Interviewer: The target is a DUF4440 domain-containing protein from Gammaproteobacteria: MDILIEQEVALHQPDVRHNKQEVARLVHPSFREVGKSGRSFDFDTIMEMMAEEKTSLGHIHSQDFEIIPLEPSTHLLLYRTAWIDKLGTKAHFTKRSSIWSFNGENWQLKYHQGTPCEEFELVT

The starting nanobody, numbered sequentially along its chain, is: QVQLQESGGGLVQAGGSLRLSCAVSGITSPPSLWYWYRQAPGKQRELVAIITKDGEALYADSAKGRFTISRDNTKNTVYLQMDNLKPEDTAVYYCNAYVSRRSYWGQGTQVTVSS

Backbone model:
Amino acid sequence: MDILIEQEVALHQPDVRHNKQEVARLVHPSFREVGKSGRSFDFDTIMEMMAEEKTSLGHIHSQDFEIIPLEPSTHLLLYRTAWIDKLGTKAHFTKRSSIWSFNGENWQLKYHQGTPCEEFELVT
Amino acid sequence: QVQLQESGGGLVQAGGSLRLSCAVSGITSPPSLWYWYRQAPGKQRELVAIITKDGEALYADSAKGRFTISRDNTKNTVYLQMDNLKPEDTAVYYCNAYVSRRSYWGQGTQVTVSS
């Protein structure tokens, strides 16, 4: 598995999201995100939101990862997700884009955006 | 099947040099990206260098000025020239290639730098 894909998936996990040190290691201080409502989020906002997130009984399924190098230090990561609740119901099908930047030591997430999309078949 | 094979690792005294090679087979197009990563015992895998298919190179801070990544497109091989080696460069070095939307890893080659 590619290291950027591992780090992207790690940021979906509740134990990582509740860990401020891990989020600060994986996310660049200049981070920006646009949510499905069109609202913009920055590093400080997502740090507060993740720290206060309530535990959920569902999880994010991710697939169809593609890495597109924009520059040697900057990679675009494309993939698709769906939410799977505790009953196995699938919802919130989303195409996602992330920009990862190498800071000389580590790769950090610099941008994220998800766009709702039509349902797709989940692969195992 | 795409396969990557690293070679050139070994034991060297501090201040010495090694040249790592990684040959790829089973490809129909050149990798769009080549990486060298390394992993020391008990540490996370870290990037050492990147080279694009156009020959642009990037180095981690720990490698700048000492290591040189290069590629030979006729042999589908990437190289890492490591000069002025230090004990902290001791690690397993992994070749990683991105080809046709897939990431492939070699098995790694051990580099040990004695003081």

All structures and binding outcomes here are computed, and none has been checked by experiment.

The binder's CDR2 residue Thr52 rests against target Pro72. Does T52F impair binding?

Designer: Yes, predicted binding is badly impaired, and no reliable pose emerges. The phenyl ring is probably too bulky for this spot.

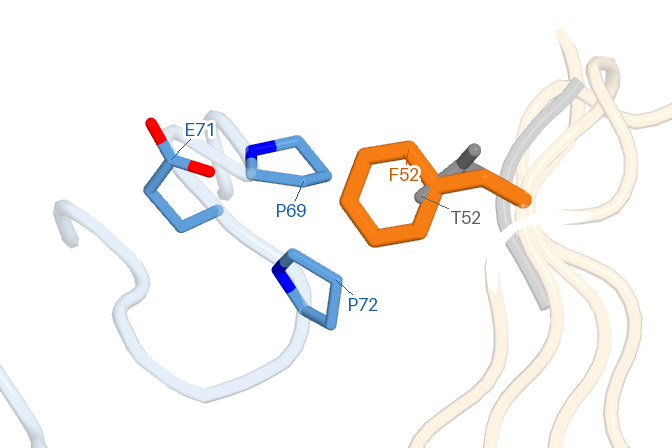
T52F near target Pro69, Glu71 and Pro72, with the old side chain gray, the new one orange and target residues blue. Only one of the repeated predictions is pictured each time, with dashes for its possible hydrogen bonds; a bond that most other predictions lack is treated as absent in the text.

Interviewer: Ile50, also in CDR2, lies against target Pro72 and Trp107. Does I50Y reduce affinity?

Designer: Yes, predicted affinity falls sharply, with no dependable placement on the target. Tyrosine may not fit the space isoleucine fills between those rings.

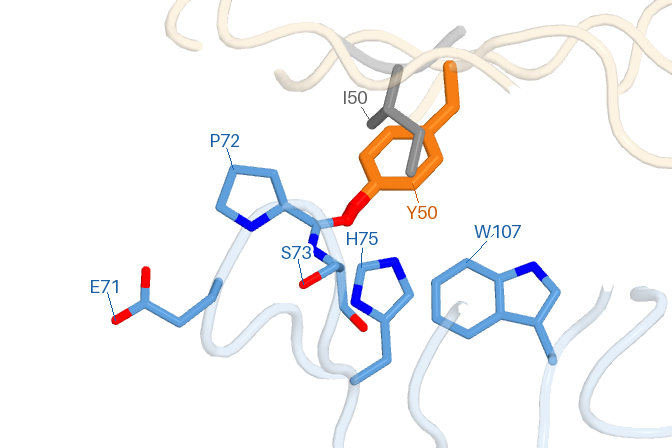
I50Y among target Glu71, Pro72, Ser73, His75 and Trp107.

Interviewer: CDR2's Leu58 touches target Pro72 and Ser73. Does L58P bring stronger binding?

Designer: No, modelled binding weakens. Pro58 keeps Pro72 but loses Ser73, while binder Glu56 settles against Pro72. Proline may also strain the backbone.

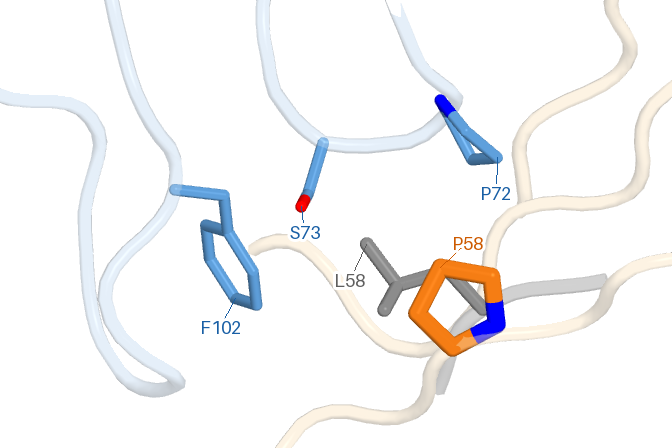
L58P beside target Pro72, Ser73 and Phe102.

Interviewer: In CDR1, Leu33 touches target Pro69 and His75. In CDR3, Tyr98 contacts target Ile67 and hydrogen-bonds to its backbone, and Ser103 hydrogen-bonds to target Asp2. Does the L33Y, Y98V, S103Y variant bind more tightly?

Designer: No, less tightly, by prediction. Tyr33 touches Pro69 and Pro72, Tyr103 hydrogen-bonds to His75 instead of Asp2, and binder Tyr35 bonds to Pro72's backbone. Val98 only grazes Pro69. The lost grip on Ile67 from position 98 could matter, but the substitutions' effects can't be separated.

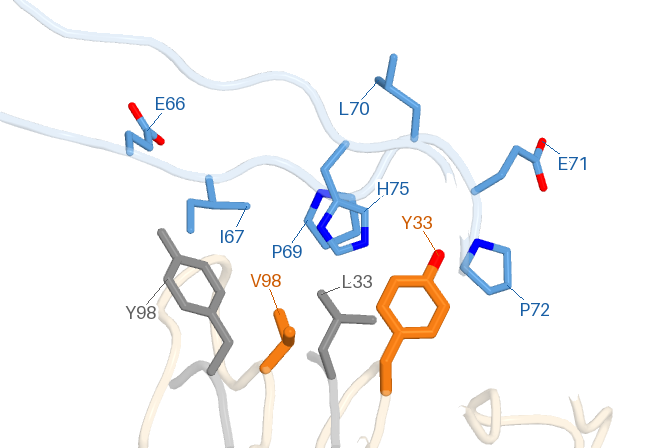
L33Y and Y98V near target Ile67, Pro69, Pro72 and His75.

Interviewer: CDR3's Arg101 forms a salt bridge with target Glu66. With R101K, plus L33K and Y98R at the positions facing Pro69 and Ile67, how would the binder fare?

Designer: Likely far worse than the current lead, as no convincing complex is predicted. Charges against nonpolar residues may be costly, though no single substitution can be blamed.

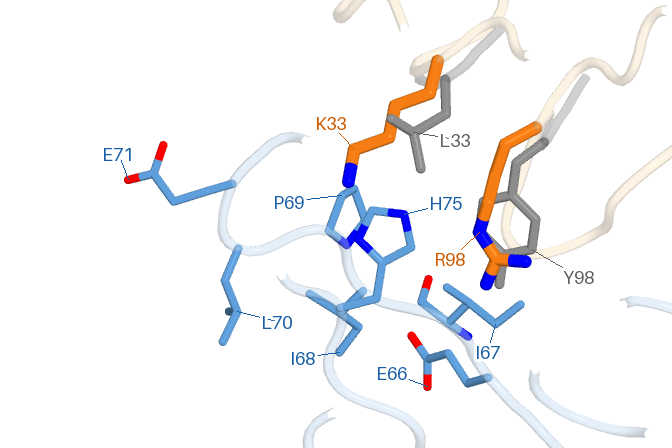
Y98R and L33K, laid onto the earlier design's pose, near target Glu66, Ile67, Pro69 and His75.

Interviewer: CDR2's Tyr59 just brushes target Phe102. Does Y59L do anything to binding?

Designer: Not really, it is predicted to be neutral. Leu59 makes no lasting contact, so the position seems peripheral. The starting design remains the current lead.

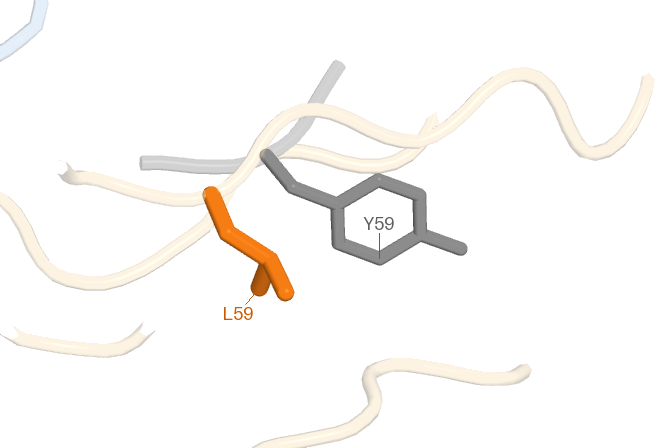
Y59L, with no target residue close enough to be drawn.

Interviewer: Does Y98I, replacing the tyrosine that hydrogen-bonds to target Ile67, impair binding?

Designer: No, it improves predicted binding, and this design becomes the current lead. Ile98 nestles against Ile67 and Pro69, and binder Arg101 gains a backbone-to-backbone hydrogen bond with Ile67. A compact hydrophobic side chain probably suits this patch and lets CDR3 lie closer.

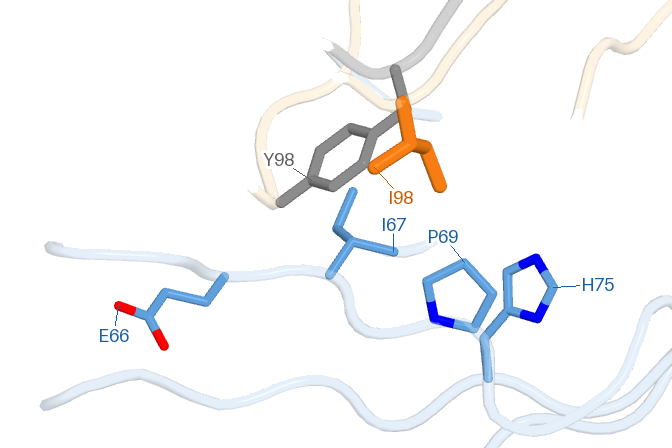
Y98I near target Glu66, Ile67, Pro69 and His75.

Interviewer: Now take I50V, I98M and R101M. Ile50 meets target Pro72 and Trp107, Ile98 meets Ile67 and Pro69, and Arg101 holds Glu66, Ile67 and Ile68. Do they reduce affinity?

Designer: Yes, computed affinity drops steeply, and the pose becomes uncertain. Methionine can't form the Glu66 salt bridge, but any of these substitutions could contribute.

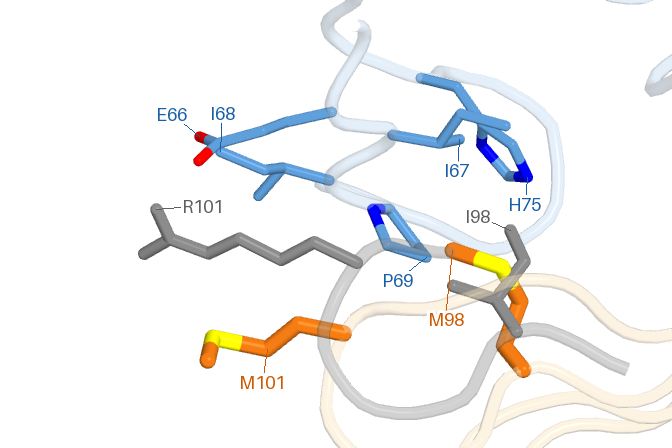
R101M and I98M, laid onto the earlier design's pose, along target Glu66, Ile67, Ile68 and Pro69.

Interviewer: Does I50V alone, shortening the side chain against target Pro72 and Trp107, bring stronger binding?

Designer: No, predicted binding weakens greatly. Val50 keeps Pro72 but no longer reaches Trp107. Since tyrosine also fares poorly, this site seems to need a close match in size.

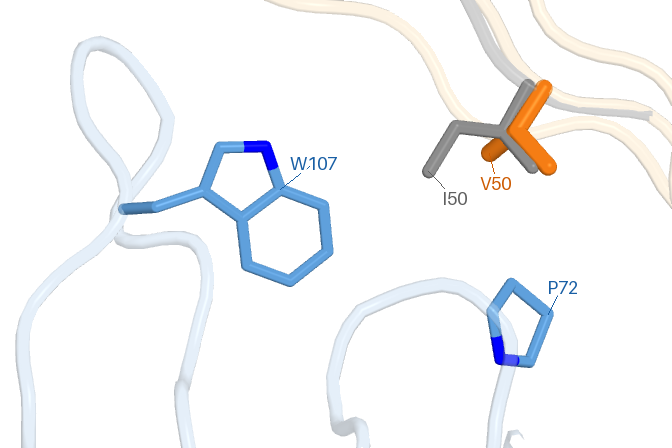
I50V beside target Pro72 and Trp107.

Interviewer: Leu33 now rests on target Pro69, CDR1's Tyr35 hydrogen-bonds to target His75, and Ser103 to Asp2. Does the L33F, Y35F, S103K variant bind more tightly?

Designer: No, it is expected to bind far less tightly, with no trustworthy pose. Both hydrogen-bonding hydroxyls disappear and position 33 grows, any of which might explain it.

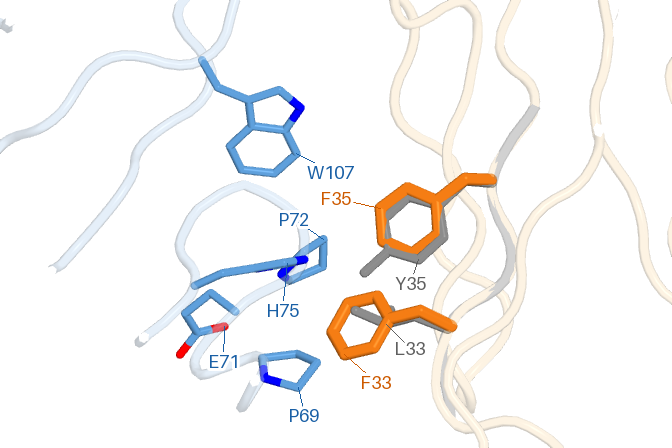
L33F and Y35F, laid onto the earlier design's pose, near target Pro69, Pro72 and His75.

Interviewer: Were the binder to carry I98S, where isoleucine covers target Ile67 and Pro69, how would it fare?

Designer: Likely much worse than the current lead. Ser98 makes no steady contact in the model. Arg101 loses its backbone bond to Ile67, and framework Tyr37 loses a hydrogen bond to target Trp107. Hydrophobic packing here apparently steadies the wider interface.

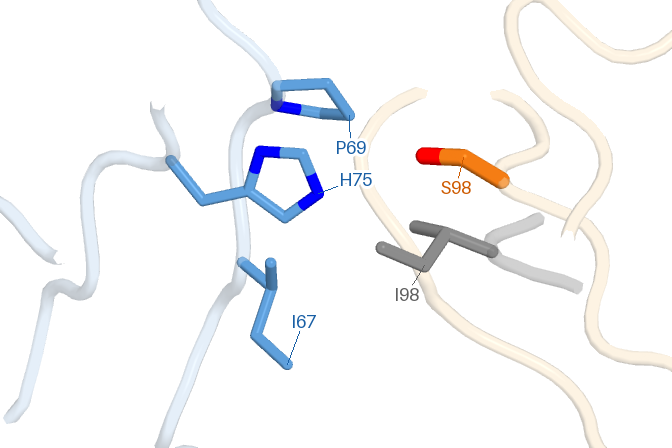
I98S near target Ile67, Pro69 and His75.

Interviewer: In the current lead, Thr52 only skims target Pro72. Does T52F do anything in this setting?

Designer: Yes, it greatly weakens predicted binding, again leaving no reliable pose. A light contact apparently doesn't mean there is room for a ring.

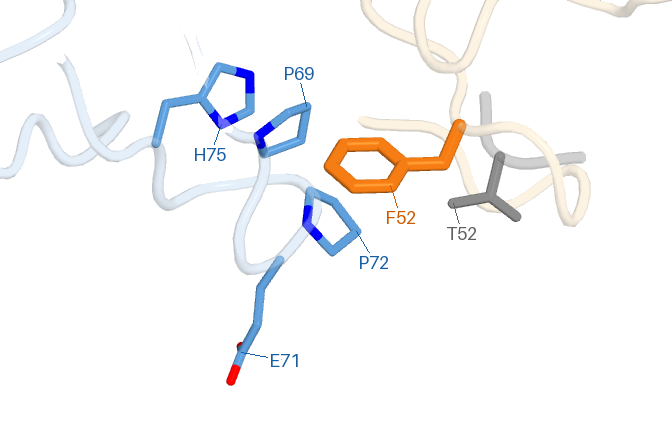
T52F near target Pro69, Glu71, Pro72 and His75.

Interviewer: Ser103 touches and hydrogen-bonds to target Asp2. Does S103N impair binding?

Designer: Yes, severely, according to the prediction. Yet Asn103 keeps the Asp2 bond and adds contact with Ile67, and binder Tyr35 now leans on His75. The contacts don't explain this loss.

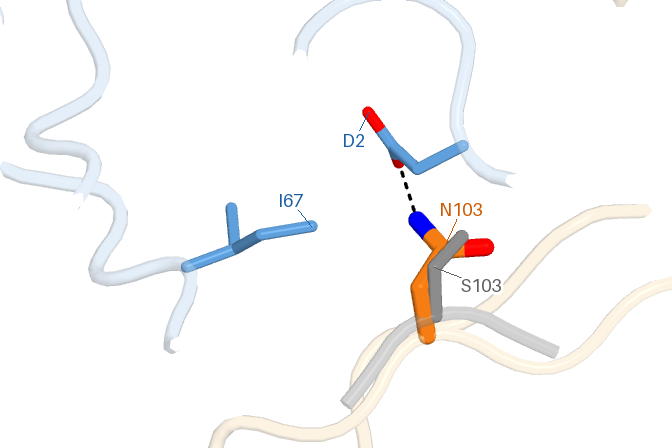
S103N beside target Asp2 and Ile67.

Interviewer: Does T52S, removing a methyl from the residue that skims target Pro72, reduce affinity?

Designer: No, it raises predicted affinity, and the current lead now carries Ser52 with Ile98. The serine has no steady contact, but binder Tyr35 packs against His75, while binder Glu56 approaches the like-charged target Glu71. Less bulk may let neighbors settle, consistent with the phenylalanine results.

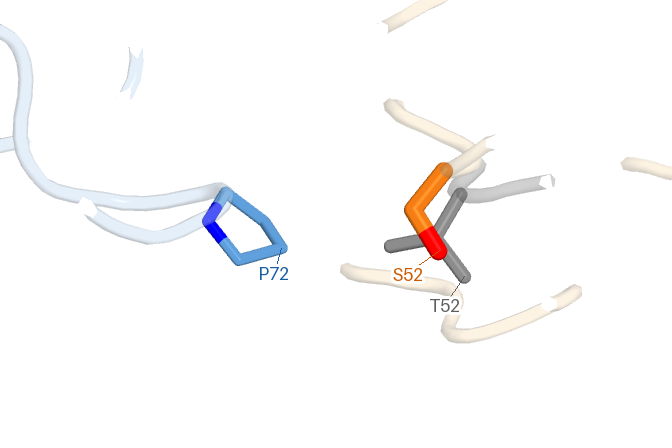
T52S beside target Pro72.

Interviewer: That CDR2 residue, Glu56, sits near target Glu71 and touches Pro72. Does E56L bring stronger binding?

Designer: No, modelled binding weakens. Leu56 keeps Pro72 and removes the like-charge pairing, but Tyr35 loses its packing on His75. Any repulsion may be mild, perhaps because the glutamate is exposed to water.

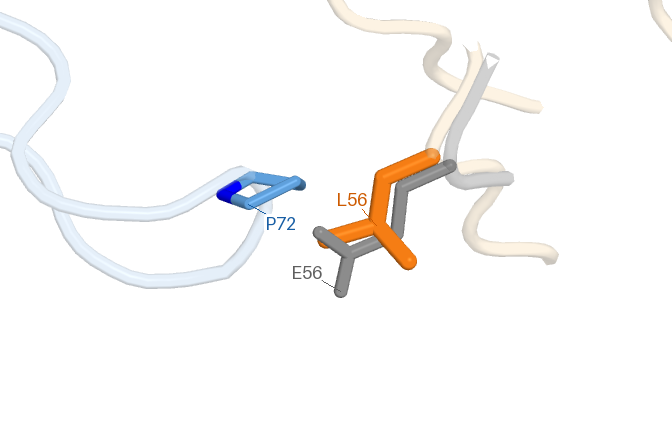
E56L beside target Pro72.

Interviewer: Leu58 now lies against target Ser73 and Phe102. Does the L58W variant bind more tightly?

Designer: No, much less tightly in the prediction. Trp58 touches Pro72 and Ser73 but not Phe102, and framework Arg45 gains a salt bridge with target Glu6. The large ring may shift the binder out of its preferred position.

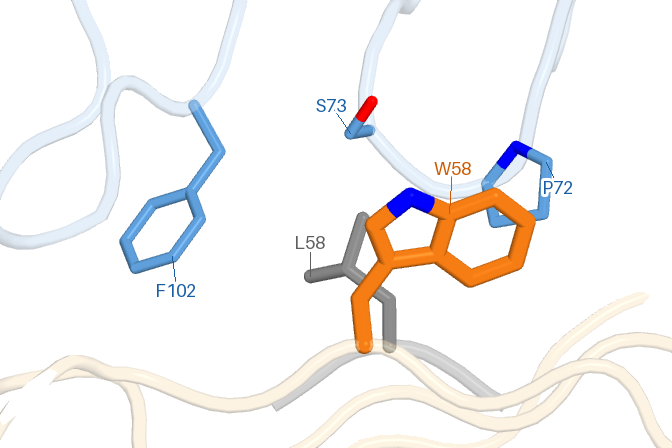
L58W near target Pro72, Ser73 and Phe102.

Interviewer: CDR1's Trp34 has no steady target contact, Leu58 meets target Ser73 and Phe102, and Ile98 meets Ile67 and Pro69. With W34L, L58V and I98L, how would the binder fare?

Designer: Likely better, so all of them pass into the current lead. Leu34 stays clear of the target, Val58 keeps just Ser73, and Leu98 retains Ile67 and Pro69. Tyr35 loses its packing on His75. The contacts don't account for the predicted gain, and no substitution can be credited alone.

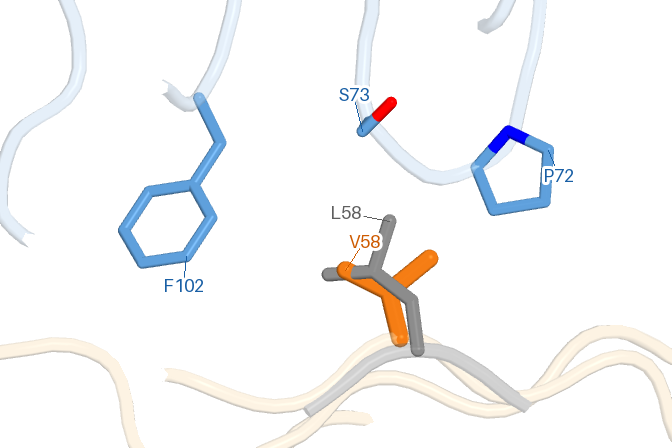
L58V near target Pro72, Ser73 and Phe102.

Interviewer: Tyr35 hydrogen-bonds to target His75, Ser52 now grazes Pro72, and Val58 touches Ser73. Do Y35L, S52Y and V58M together do anything to binding?

Designer: Yes, they weaken predicted binding drastically, and no credible pose remains. Leucine can't supply the His75 bond, and Tyr52 may crowd the site as phenylalanine seems to, but their shares are unknown.

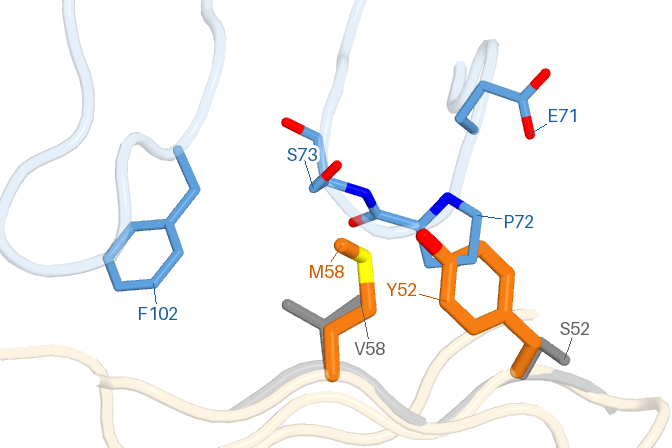
V58M and S52Y, laid onto the earlier design's pose, near target Glu71, Pro72, Ser73 and Phe102.

Interviewer: Which design is best overall?

Designer: The one carrying W34L, T52S, L58V and Y98L relative to the start. It has a confidently modelled interface and far better predicted binding than the starting nanobody.

Its sequence is: QVQLQESGGGLVQAGGSLRLSCAVSGITSPPSLLYWYRQAPGKQRELVAIISKDGEAVYADSAKGRFTISRDNTKNTVYLQMDNLKPEDTAVYYCNALVSRRSYWGQGTQVTVSS

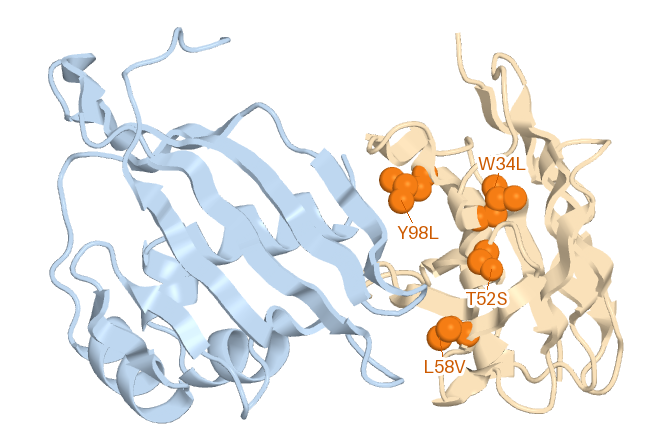
The final complex, with the target pale blue, the binder pale orange and side chains that differ from the start as orange spheres.

Interviewer: What does this target want from a binder?

Designer: The predictions favor well-fitted hydrophobic side chains at the center: isoleucine or leucine at binder position 98, against target Ile67 and Pro69, and isoleucine at 50, spanning Pro72 and Trp107. They favor a small residue at 52, and valine or leucine at 58, beside Ser73.

Around these, the best design keeps binder Ser103 bonded to Asp2, Tyr35 to His75 and Arg101 to Glu66 and the Ile67 backbone, with Leu33 on Pro69 and Pro72. Tyr35, Arg101 and Leu33 are only varied in combinations, so their individual importance is less certain. The framework contributes too, though it is never varied: binder Tyr37, Arg45 and Trp105 cover target Ile3, Leu47 and Ala60 meet Phe102, and Asp61 bonds to the Gly104 backbone.

The predictions argue against aromatic rings at binder positions 50, 52 and 58, valine at 50, proline at 58, serine at 98 and asparagine at 103. They also prefer glutamate to leucine at 56, despite its negatively charged neighbor on the target.